Researcher: The target is a DUF3107 domain-containing protein from Deinococcus: MTTKLRIIQIDREEIVIKAATDQVIAEAREAMTSAQGVLTLEKKGWVYHLAGRHIIRLEVEHEDEQDEQKA

The starting design is an antibody Fv: VH: QVQLQQSGPRLVRPSQTLSLTCAISGDSINKKNNYWSWIRQSPSRGLEWLGRTNAVDPDLDDYAVSVKSRITVNPDTSRNQFTLQLNSVTPEDTALYYCARTNREIGGLGYALDYWGQGTLVTVSS VL: QSALTQPASVSGSPGQSITISCTGTSSGGVYYDYVSWYQQHPDKAPKVLLYEVSKRPSGVSSRFSGSKSGNTASLTISGLQAEDQADYHCSSTASFGRFVFGGGTKLTVL

Backbone model:
Amino acid sequence: MTTKLRIIQIDREEIVIKAATDQVIAEAREAMTSAQGVLTLEKKGWVYHLAGRHIIRLEVEHEDEQDEQKA
Amino acid sequence: QVQLQQSGPRLVRPSQTLSLTCAISGDSINKKNNYWSWIRQSPSRGLEWLGRTNAVDPDLDDYAVSVKSRITVNPDTSRNQFTLQLNSVTPEDTALYYCARTNREIGGLGYALDYWGQGTLVTVSS
Amino acid sequence: QSALTQPASVSGSPGQSITISCTGTSSGGVYYDYVSWYQQHPDKAPKVLLYEVSKRPSGVSSRFSGSKSGNTASLTISGLQAEDQADYHCSSTASFGRFVFGGGTKLTVL
């Protein structure tokens, strides 16, 4: 089972992580609850440092391996 | 200004693959804020979004659950166009097919599909 | 059927105002701040009329206005004209930016 995470920022920029760990999802939620929260994540060789206060929504979708291969 | 020009066959036999192309002028497919969708329309189903591609980040590609096992949407940055492939078609795939753009830049129309192709009526029949 | 419900048809006389509703369900997973409306004349592609509930693209008459309340978005056409006779579609996004369309409404101008 893999988990897809979509992070939507105040300017509508999106970051999608196709195989997000439970830890990354938890850190994203926590970053949004703190005035100084920062989410650090890696995607395709880039390290992103996102201000949690600028994240307006997290979307999480659990997929089995078969569904992910189709995406 | 921005124009989407569709092409492809109008008759496809059952079990074959439906293939359509959408050529873009007045804009570039290779922009992070551009999303390129296929939509179809039939009397029984109305407008139905099928899927989209983002030529810069394929992780942003997504498809409607109803067709995701049979559909591919591919960008072609060298020709500034994108394609629809819908495998294993049946008569229920008979519809008027549209391509359309979303531009999410500041000053764009948010999530709206702001430019549409002219439409291609595809009939799936023996 | 669709997660967004529109009336199948609506009619009005020239000069009147009409309203077309677009109603979702609480379980539909649709984001009502991102409702768009499209006008479609016969044999033509849809054309965006409103986005983000009430915003008009350049070139769209101020006779077209939009609002929302709860799970219902509304398109209002004031000063109805013969050329307003068309199909009207609402749409919005669900999770992961997947589009959802209403069933469409045929407007007849009497």
């Amino acid at each position: 089972m893999t988990t897809k995470l979509r992070i939507i920022q105040i300017d509508r920029e999106e970051i999608v992580i196709k195989a997000a760990t439970d830890q990354v999802i938890a850190e994203a939620r926590e970053a949004m609850t703190s005035a100084q929260g920062v989410l650090t994540l890696e995607k395709k060789g880039w390290v992103y440092h996102l201000a949690g206060r600028h994240i307006i929504r997290l979307e999480v979708e659990h997929e089995d391996e078969q569904d992910e291969q189709k995406a | 200004q921005v124009q989407l020009q569709q092409s492809g066959p109008r008759l496809v036999r059952p079990s074959q693959t439906l293939s359509l192309t959408c050529a873009i002028s007045g804009d570039s497919i290779n922009k992070k804020n551009n999303y390129w969708s296929w939509i179809r329309q039939s009397p029984s189903r109305g407008l139905e979004w099928l899927g989209r591609t983002n030529a810069v980040d394929p992780d942003l590609d997504d498809y409607a659950v109803s067709v995701k096992s049979r559909i591919t949407v591919n960008p072609d940055t060298s020709r500034n166009q994108f394609t629809l492939q819908l495998n294993s078609v049946t008569p229920e795939d008979t519809a008027l097919y549209y391509c359309a753009r979303t531009n999410r830049e500041i000053g764009g129309l948010g999530y709206a599909l702001d430019y549409w192709g002219q439409g291609t009526l595809v009939t799936v029949s023996s | 059927q669709s997660a967004l419900t529109q009336p199948a048809s609506v009619s009005g006389s020239p000069g009147q105002s009409i309203t077309i509703s677009c109603t979702g369900t609480s379980s539909g997973g649709v984001y009502y701040d991102y409702v768009s409306w499209y006008q479609q004349h016969p044999d033509k592609a849809p054309k965006v009329l409103l986005y983000e509930v009430s915003k008009r693209p350049s070139g769209v008459s101020s006779r077209f206005s939009g609002s929302k309340s709860g799970n219902t978005a509304s398109l209002t056409i004031s000063g109805l004209q013969a050329e307003d006779q068309a199909d009207y579609h609402c749409s919005s996004t669900a999770s992961f930016g997947r589009f959802v369309f209403g069933g469409g409404t045929k407007l007849t101008v009497l």

How does it sit on the target?

Modeller: Every structure and binding effect described here is computed, not measured. Binder residues carry HC or LC, for heavy or light chain, and all others are the target's. Numbering is sequential along each chain.

The Fv lies mostly against strands rich in charged side chains. LC Phe96 rests on Lys4, Leu5, Arg6, Glu59, Val60 and Glu61, with a backbone hydrogen bond to Glu59. HC Asp57 and HC Asp59 face the basic patch at Lys43 and Lys44. Salt bridges also join HC Asp62 to Lys4, HC Arg104 to Glu14, LC Glu52 to Arg12 and LC Arg98 to Glu61.

Researcher: The first mutant combines HC D59E in CDR-H2 with HC R104S in CDR-H3. What happens?

Modeller: HC Asp59 lies against Val16, Lys18 and Lys43 and forms salt bridges with Lys43 and Lys44. HC Arg104 pairs with Glu14, though near the like charge of Arg6. The mutant scores below the start, which remains the current lead. The longer glutamate loses Val16 and Lys44, and the serine only grazes Arg12, giving up the Glu14 bridge. Either loss could be responsible.

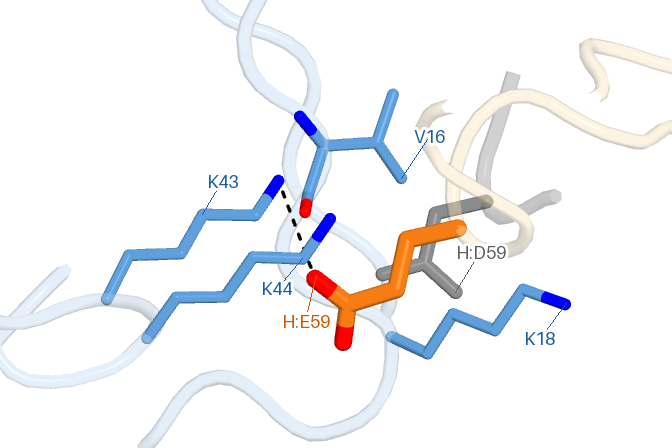
HC D59E beside Val16, Lys18, Lys43 and Lys44, with the old side chain gray, the new one orange and target residues blue. Throughout, dashed lines are the polar contacts of just the one model drawn; the discussion ignores those that don't recur across predictions.

Researcher: What about HC K32R, in CDR-H1?

Modeller: HC Lys32 brushes Glu13 and Glu14. The mutant scores level with the current lead and is not kept. Arginine hydrogen-bonds to the Glu14 backbone, but that may do little more than replace a bond to water.

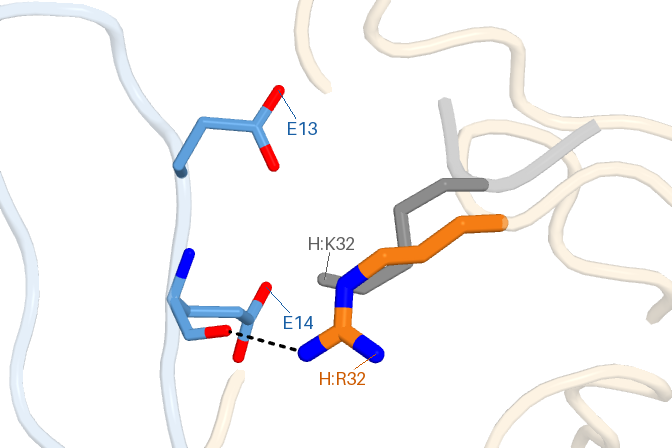
HC K32R with target Glu13 and Glu14.

Researcher: And LC F96L, in CDR-L3?

Modeller: The phenylalanine spans the strands carrying Lys4 to Arg6 and Glu59 to Glu61. Leucine is expected to hurt. It cannot be placed reliably, so its contacts are unknown, but a branched side chain may cover those strands less well than a flat ring.

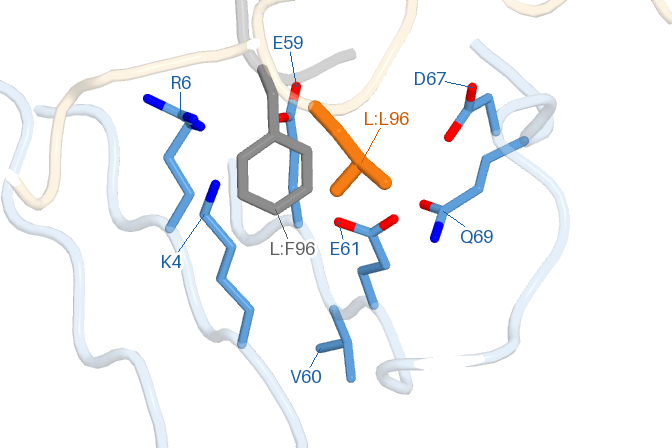
LC F96L with target residues including Lys4, Arg6, Glu59, Val60 and Glu61.

Researcher: How does HC N33K, in CDR-H1, fare alongside LC F96E?

Modeller: HC Asn33 has only glancing contact with Glu13, while LC Phe96 covers its strand patch. The pair scores below the current lead. Neither new residue has a dependable position. Losing the ring is a plausible cause, though the lysine may contribute.

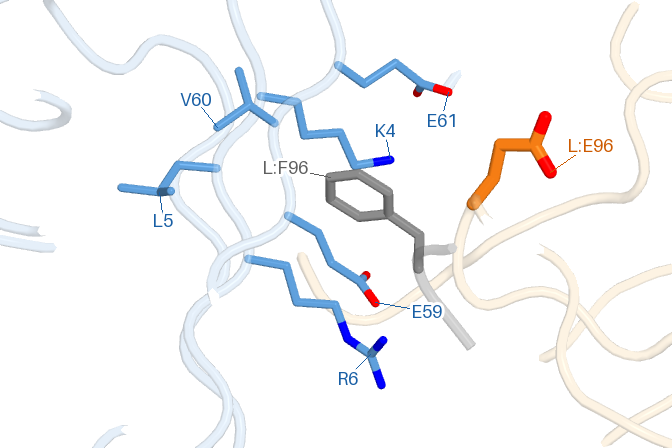
LC F96E, laid onto the earlier design's pose, with target Lys4 to Arg6 and Glu59 to Glu61.

Researcher: What does LC F96A do alone?

Modeller: It trims the ring on those same strands to a methyl group, and is expected to hurt. The resulting geometry is uncertain. Alanine can still make a backbone hydrogen bond in principle, so the loss probably lies in side-chain packing.

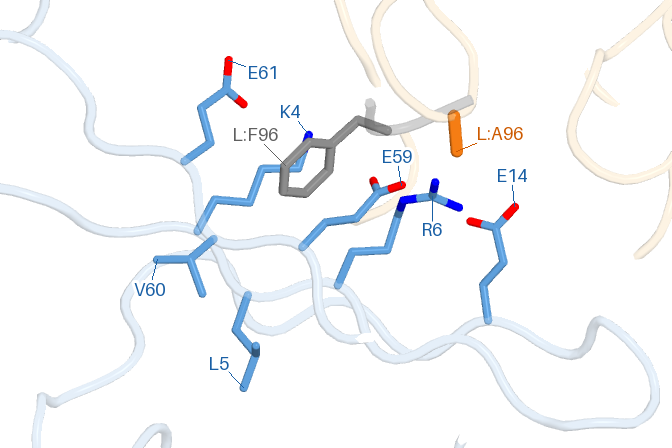
LC F96A with target Lys4 to Arg6, Glu14 and Glu59 to Glu61.

Researcher: How about HC Y111W, in CDR-H3?

Modeller: HC Tyr111 skims Arg6, Ile8, Arg12 and Glu14. The mutation is expected to make little difference, so the current lead stands. Tryptophan just reaches Arg6 and Glu14, and HC Tyr35 gains a hydrogen bond to Glu14. The larger ring apparently finds no extra surface to cover.

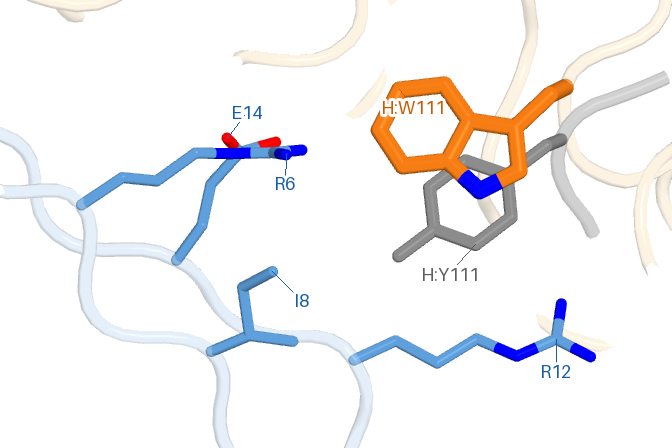
HC Y111W with target Arg6, Ile8, Arg12 and Glu14.

Researcher: Suppose HC K32Y comes with LC F96E.

Modeller: That replaces the lysine at the edge of Glu13 and Glu14 and the ring across the strands. The mutant scores far below the current lead. Neither replacement is placed with confidence. A glutamate could be repelled by Glu59 and Glu61, but no contacts explain why this pairing fares worse than the one with HC N33K.

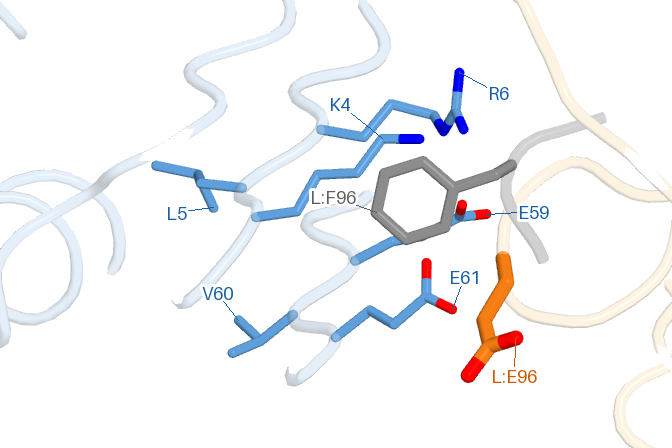
LC F96E with target Lys4 to Arg6 and Glu59 to Glu61.

Researcher: And HC K32R together with HC I106S, in CDR-H3?

Modeller: HC Lys32 lightly touches Glu13 and Glu14, and HC Ile106 has no persistent contact. The mutant scores about the same as the current lead, and neither mutation is kept. Arginine pairs with Glu13 and bonds to the Glu14 backbone, while serine finds no lasting partner. The cost of shedding water may offset the new bonds.

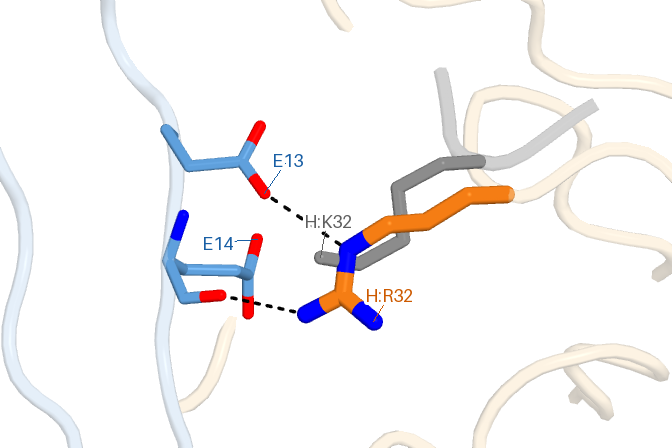
HC K32R beside target Glu13 and Glu14.

Researcher: What comes of HC D57P with HC D59G, both in CDR-H2?

Modeller: Both aspartates pair with Lys43, and HC Asp59 also engages Val16, Lys18 and Lys44. The change is expected to hurt badly. The new positions are unresolved, but removing negative charge opposite the lysines is a likely reason. Rigid proline and flexible glycine might also reshape the loop.

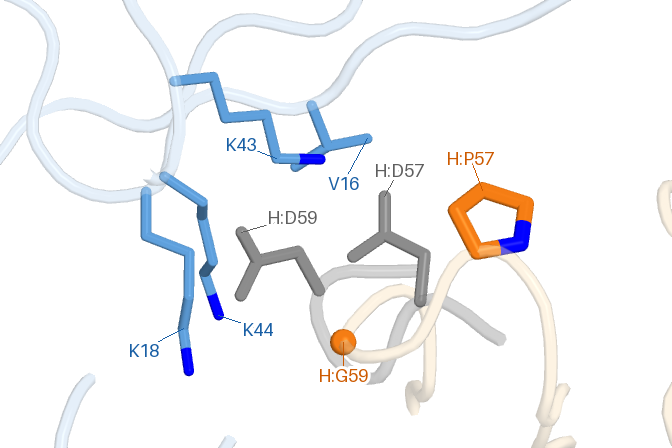
HC D57P and HC D59G, laid onto the earlier design's pose, with target Val16, Lys18, Lys43 and Lys44.

Researcher: What about HC Y35H, in CDR-H1?

Modeller: HC Tyr35 makes faint contact with Glu14. The mutant scores above the current lead and replaces it. Histidine touches Glu14 just as faintly, so its own contacts don't explain the gain. HC Arg104 acquires a hydrogen bond to the Arg12 backbone, suggesting that the smaller ring may let CDR-H3 settle differently.

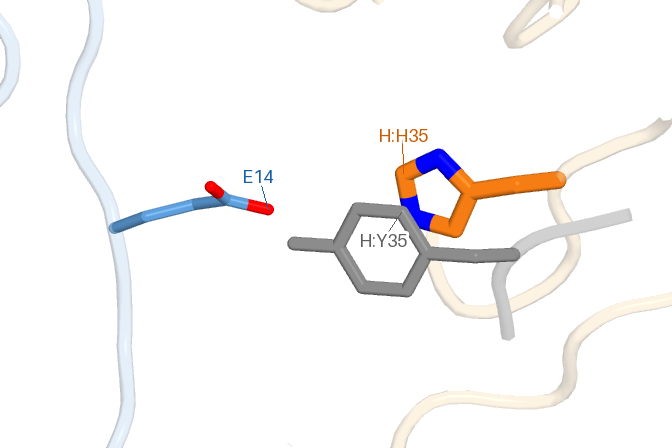
HC Y35H with target Glu14.

Researcher: On that background, how do HC N33F and LC Y34E, in CDR-L1, fare?

Modeller: HC Asn33 now has no consistent contact, and LC Tyr34 only grazes Arg57. Together the mutations are expected to help, and both carry forward. The phenylalanine lies against Arg12 and Glu13, and the glutamate forms a salt bridge with Arg57. HC Lys32 settles against Glu13, while HC Arg104 trades its bond to the Arg12 backbone for packing against that residue, despite their like charges. Filling underused positions probably accounts for the gain, though neither mutation can be credited alone.

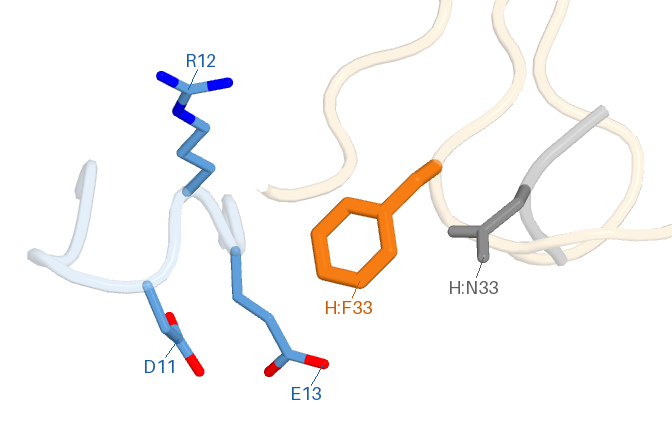
HC N33F with target Asp11, Arg12 and Glu13.

Researcher: And HC P58D with HC L60K, in CDR-H2?

Modeller: HC Pro58 brushes Lys18 and Lys44, and HC Leu60 rests on Glu14 and Val16. This mutant scores above the current lead and takes its place. The aspartate pairs with Lys44. The lysine lies along Glu14, bonds to its backbone and forms a salt bridge with Glu13, while HC Lys32 loses its own bridge there. The pair seems to match the loop's charges to neighbouring basic and acidic patches.

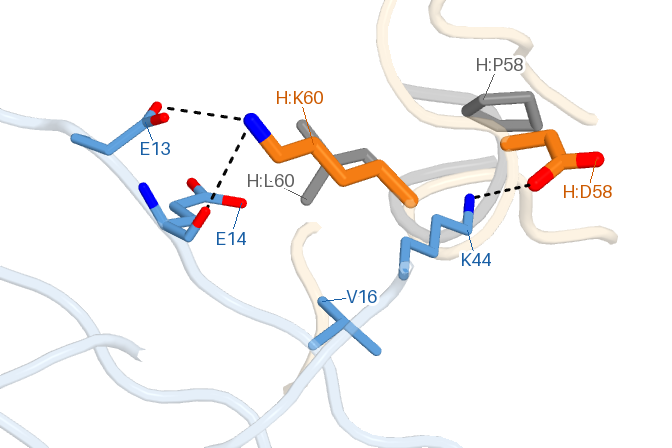
HC P58D and HC L60K with target Glu13, Glu14, Val16 and Lys44.

Researcher: What happens with HC K32V plus LC F96E?

Modeller: HC Lys32 now scarcely reaches Glu13, and LC Phe96 still spans its strands. The result scores far below the current lead. There is no trustworthy placement for either new residue. The improved contacts elsewhere apparently cannot make up for the ring, although valine's share is unknown.

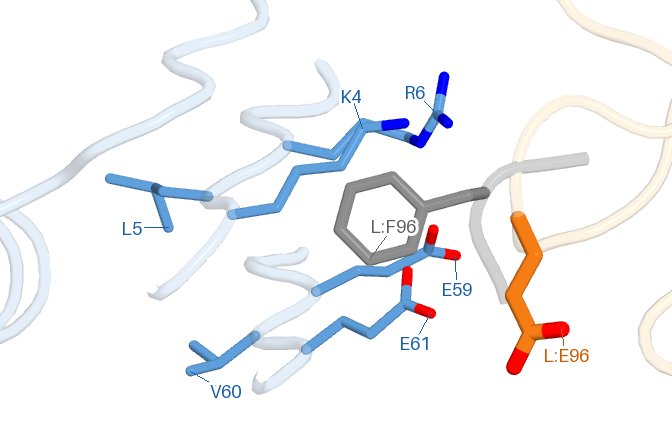
LC F96E beside target Lys4 to Arg6 and Glu59 to Glu61.

Researcher: How about HC D59W with HC G110Y, in CDR-H3?

Modeller: HC Asp59 sits among Val16, Lys18, Lys43 and Lys44, and HC Gly110 just meets Arg12. These mutations are expected to hurt greatly. Where the rings would lie is unclear. Tryptophan cannot keep the salt bridges, and either bulky residue could crowd the interface.

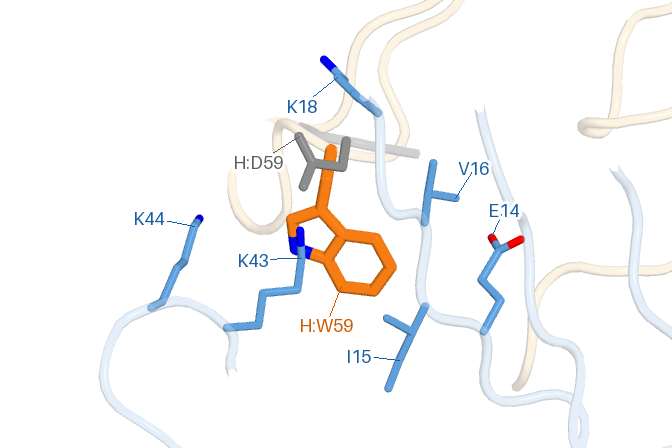
HC D59W with target Glu14 to Val16, Lys18, Lys43 and Lys44.

Researcher: And HC K32P with LC Y31R, in CDR-L1?

Modeller: HC Lys32 skims Glu13, while LC Tyr31 lies against Arg57 and Glu59 and hydrogen-bonds to the latter. The mutant scores below the current lead. Proline makes no stable contact, and HC Ile106 loses the packing it has by now on Arg12. The new arginine stays against Arg57 but loses Glu59. Repulsion between the arginines may contribute, as may proline's constraint on the loop.

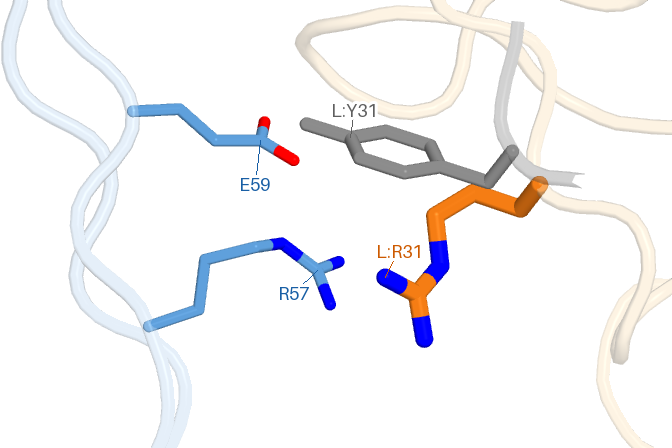
LC Y31R with target Arg57 and Glu59.

Researcher: What about HC K60Y with LC Y31D?

Modeller: HC Lys60 engages Glu13 and Glu14, and LC Tyr31 covers Arg57 and Glu59. The combination is expected to hurt. The new tyrosine keeps the Glu14 backbone bond and rests on Glu14 and Val16, but the Glu13 bridge is gone. The aspartate pairs with Arg12 and Arg57, and the pose shifts. HC Arg104 regains its bond to the Arg12 backbone, but HC Phe33 leaves Arg12 and Glu13, and HC Asp57 exchanges a salt bridge with Lys44 for simple packing. Those losses seem to outweigh the new bridges.

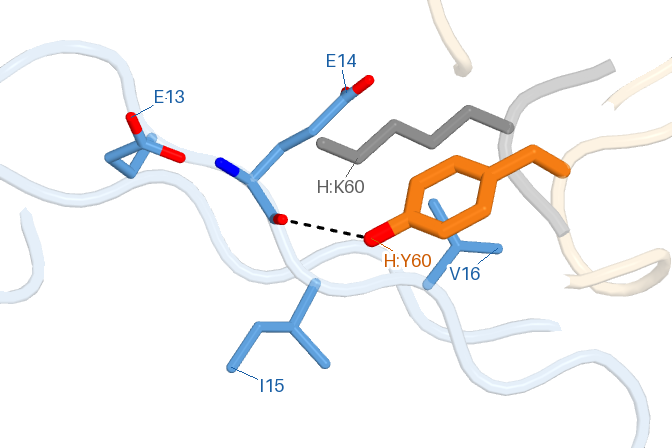
HC K60Y with target Glu13, Glu14, Ile15 and Val16.

Researcher: Which design comes out best overall?

Modeller: The one carrying HC N33F, HC Y35H, HC P58D, HC L60K and LC Y34E: VH: QVQLQQSGPRLVRPSQTLSLTCAISGDSINKKFNHWSWIRQSPSRGLEWLGRTNAVDDDKDDYAVSVKSRITVNPDTSRNQFTLQLNSVTPEDTALYYCARTNREIGGLGYALDYWGQGTLVTVSS VL: QSALTQPASVSGSPGQSITISCTGTSSGGVYYDEVSWYQQHPDKAPKVLLYEVSKRPSGVSSRFSGSKSGNTASLTISGLQAEDQADYHCSSTASFGRFVFGGGTKLTVL

It scores far above the start, and its interface is predicted with moderate confidence.

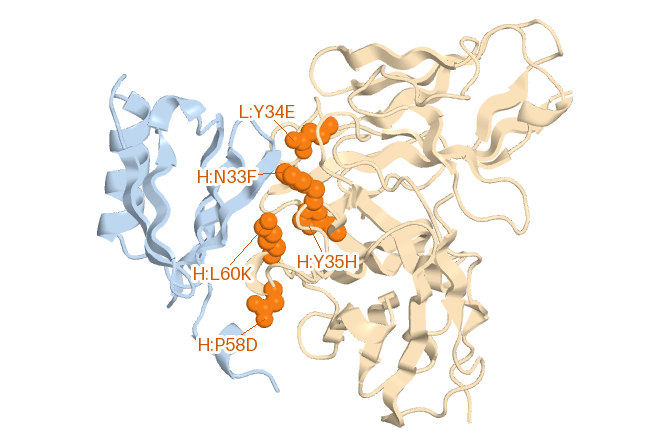
The whole final complex, with the target pale blue, the binder pale orange and side chains that differ from the start as orange spheres.

Researcher: So what does this target want from a binder?

Modeller: The predictions favor aromatic rings lying across the strands' long side chains: LC Phe96 over Lys4 to Arg6 and Glu59 to Glu61, LC Tyr31 on Arg57 and Glu59, and HC Phe33 on Arg12 and Glu13. They also favor locally matched charges, with aspartates at HC 57 to 59 facing Lys43 and Lys44, HC Lys60 facing Glu13, and LC Glu34 facing Arg57. Histidine is preferred to tyrosine at HC 35, perhaps indirectly. Of these choices, only LC Phe96 and HC His35 are supported by single mutations; the rest rely on pairs.

They disfavor replacing the LC 96 ring with an aliphatic or acidic residue, and combinations that disturb HC Asp59 or put either charge at LC 31. Arginine at HC 32 and tryptophan at HC 111 bring no clear predicted benefit. A new salt bridge looks most useful when the existing ring packing and charge pairs survive alongside it.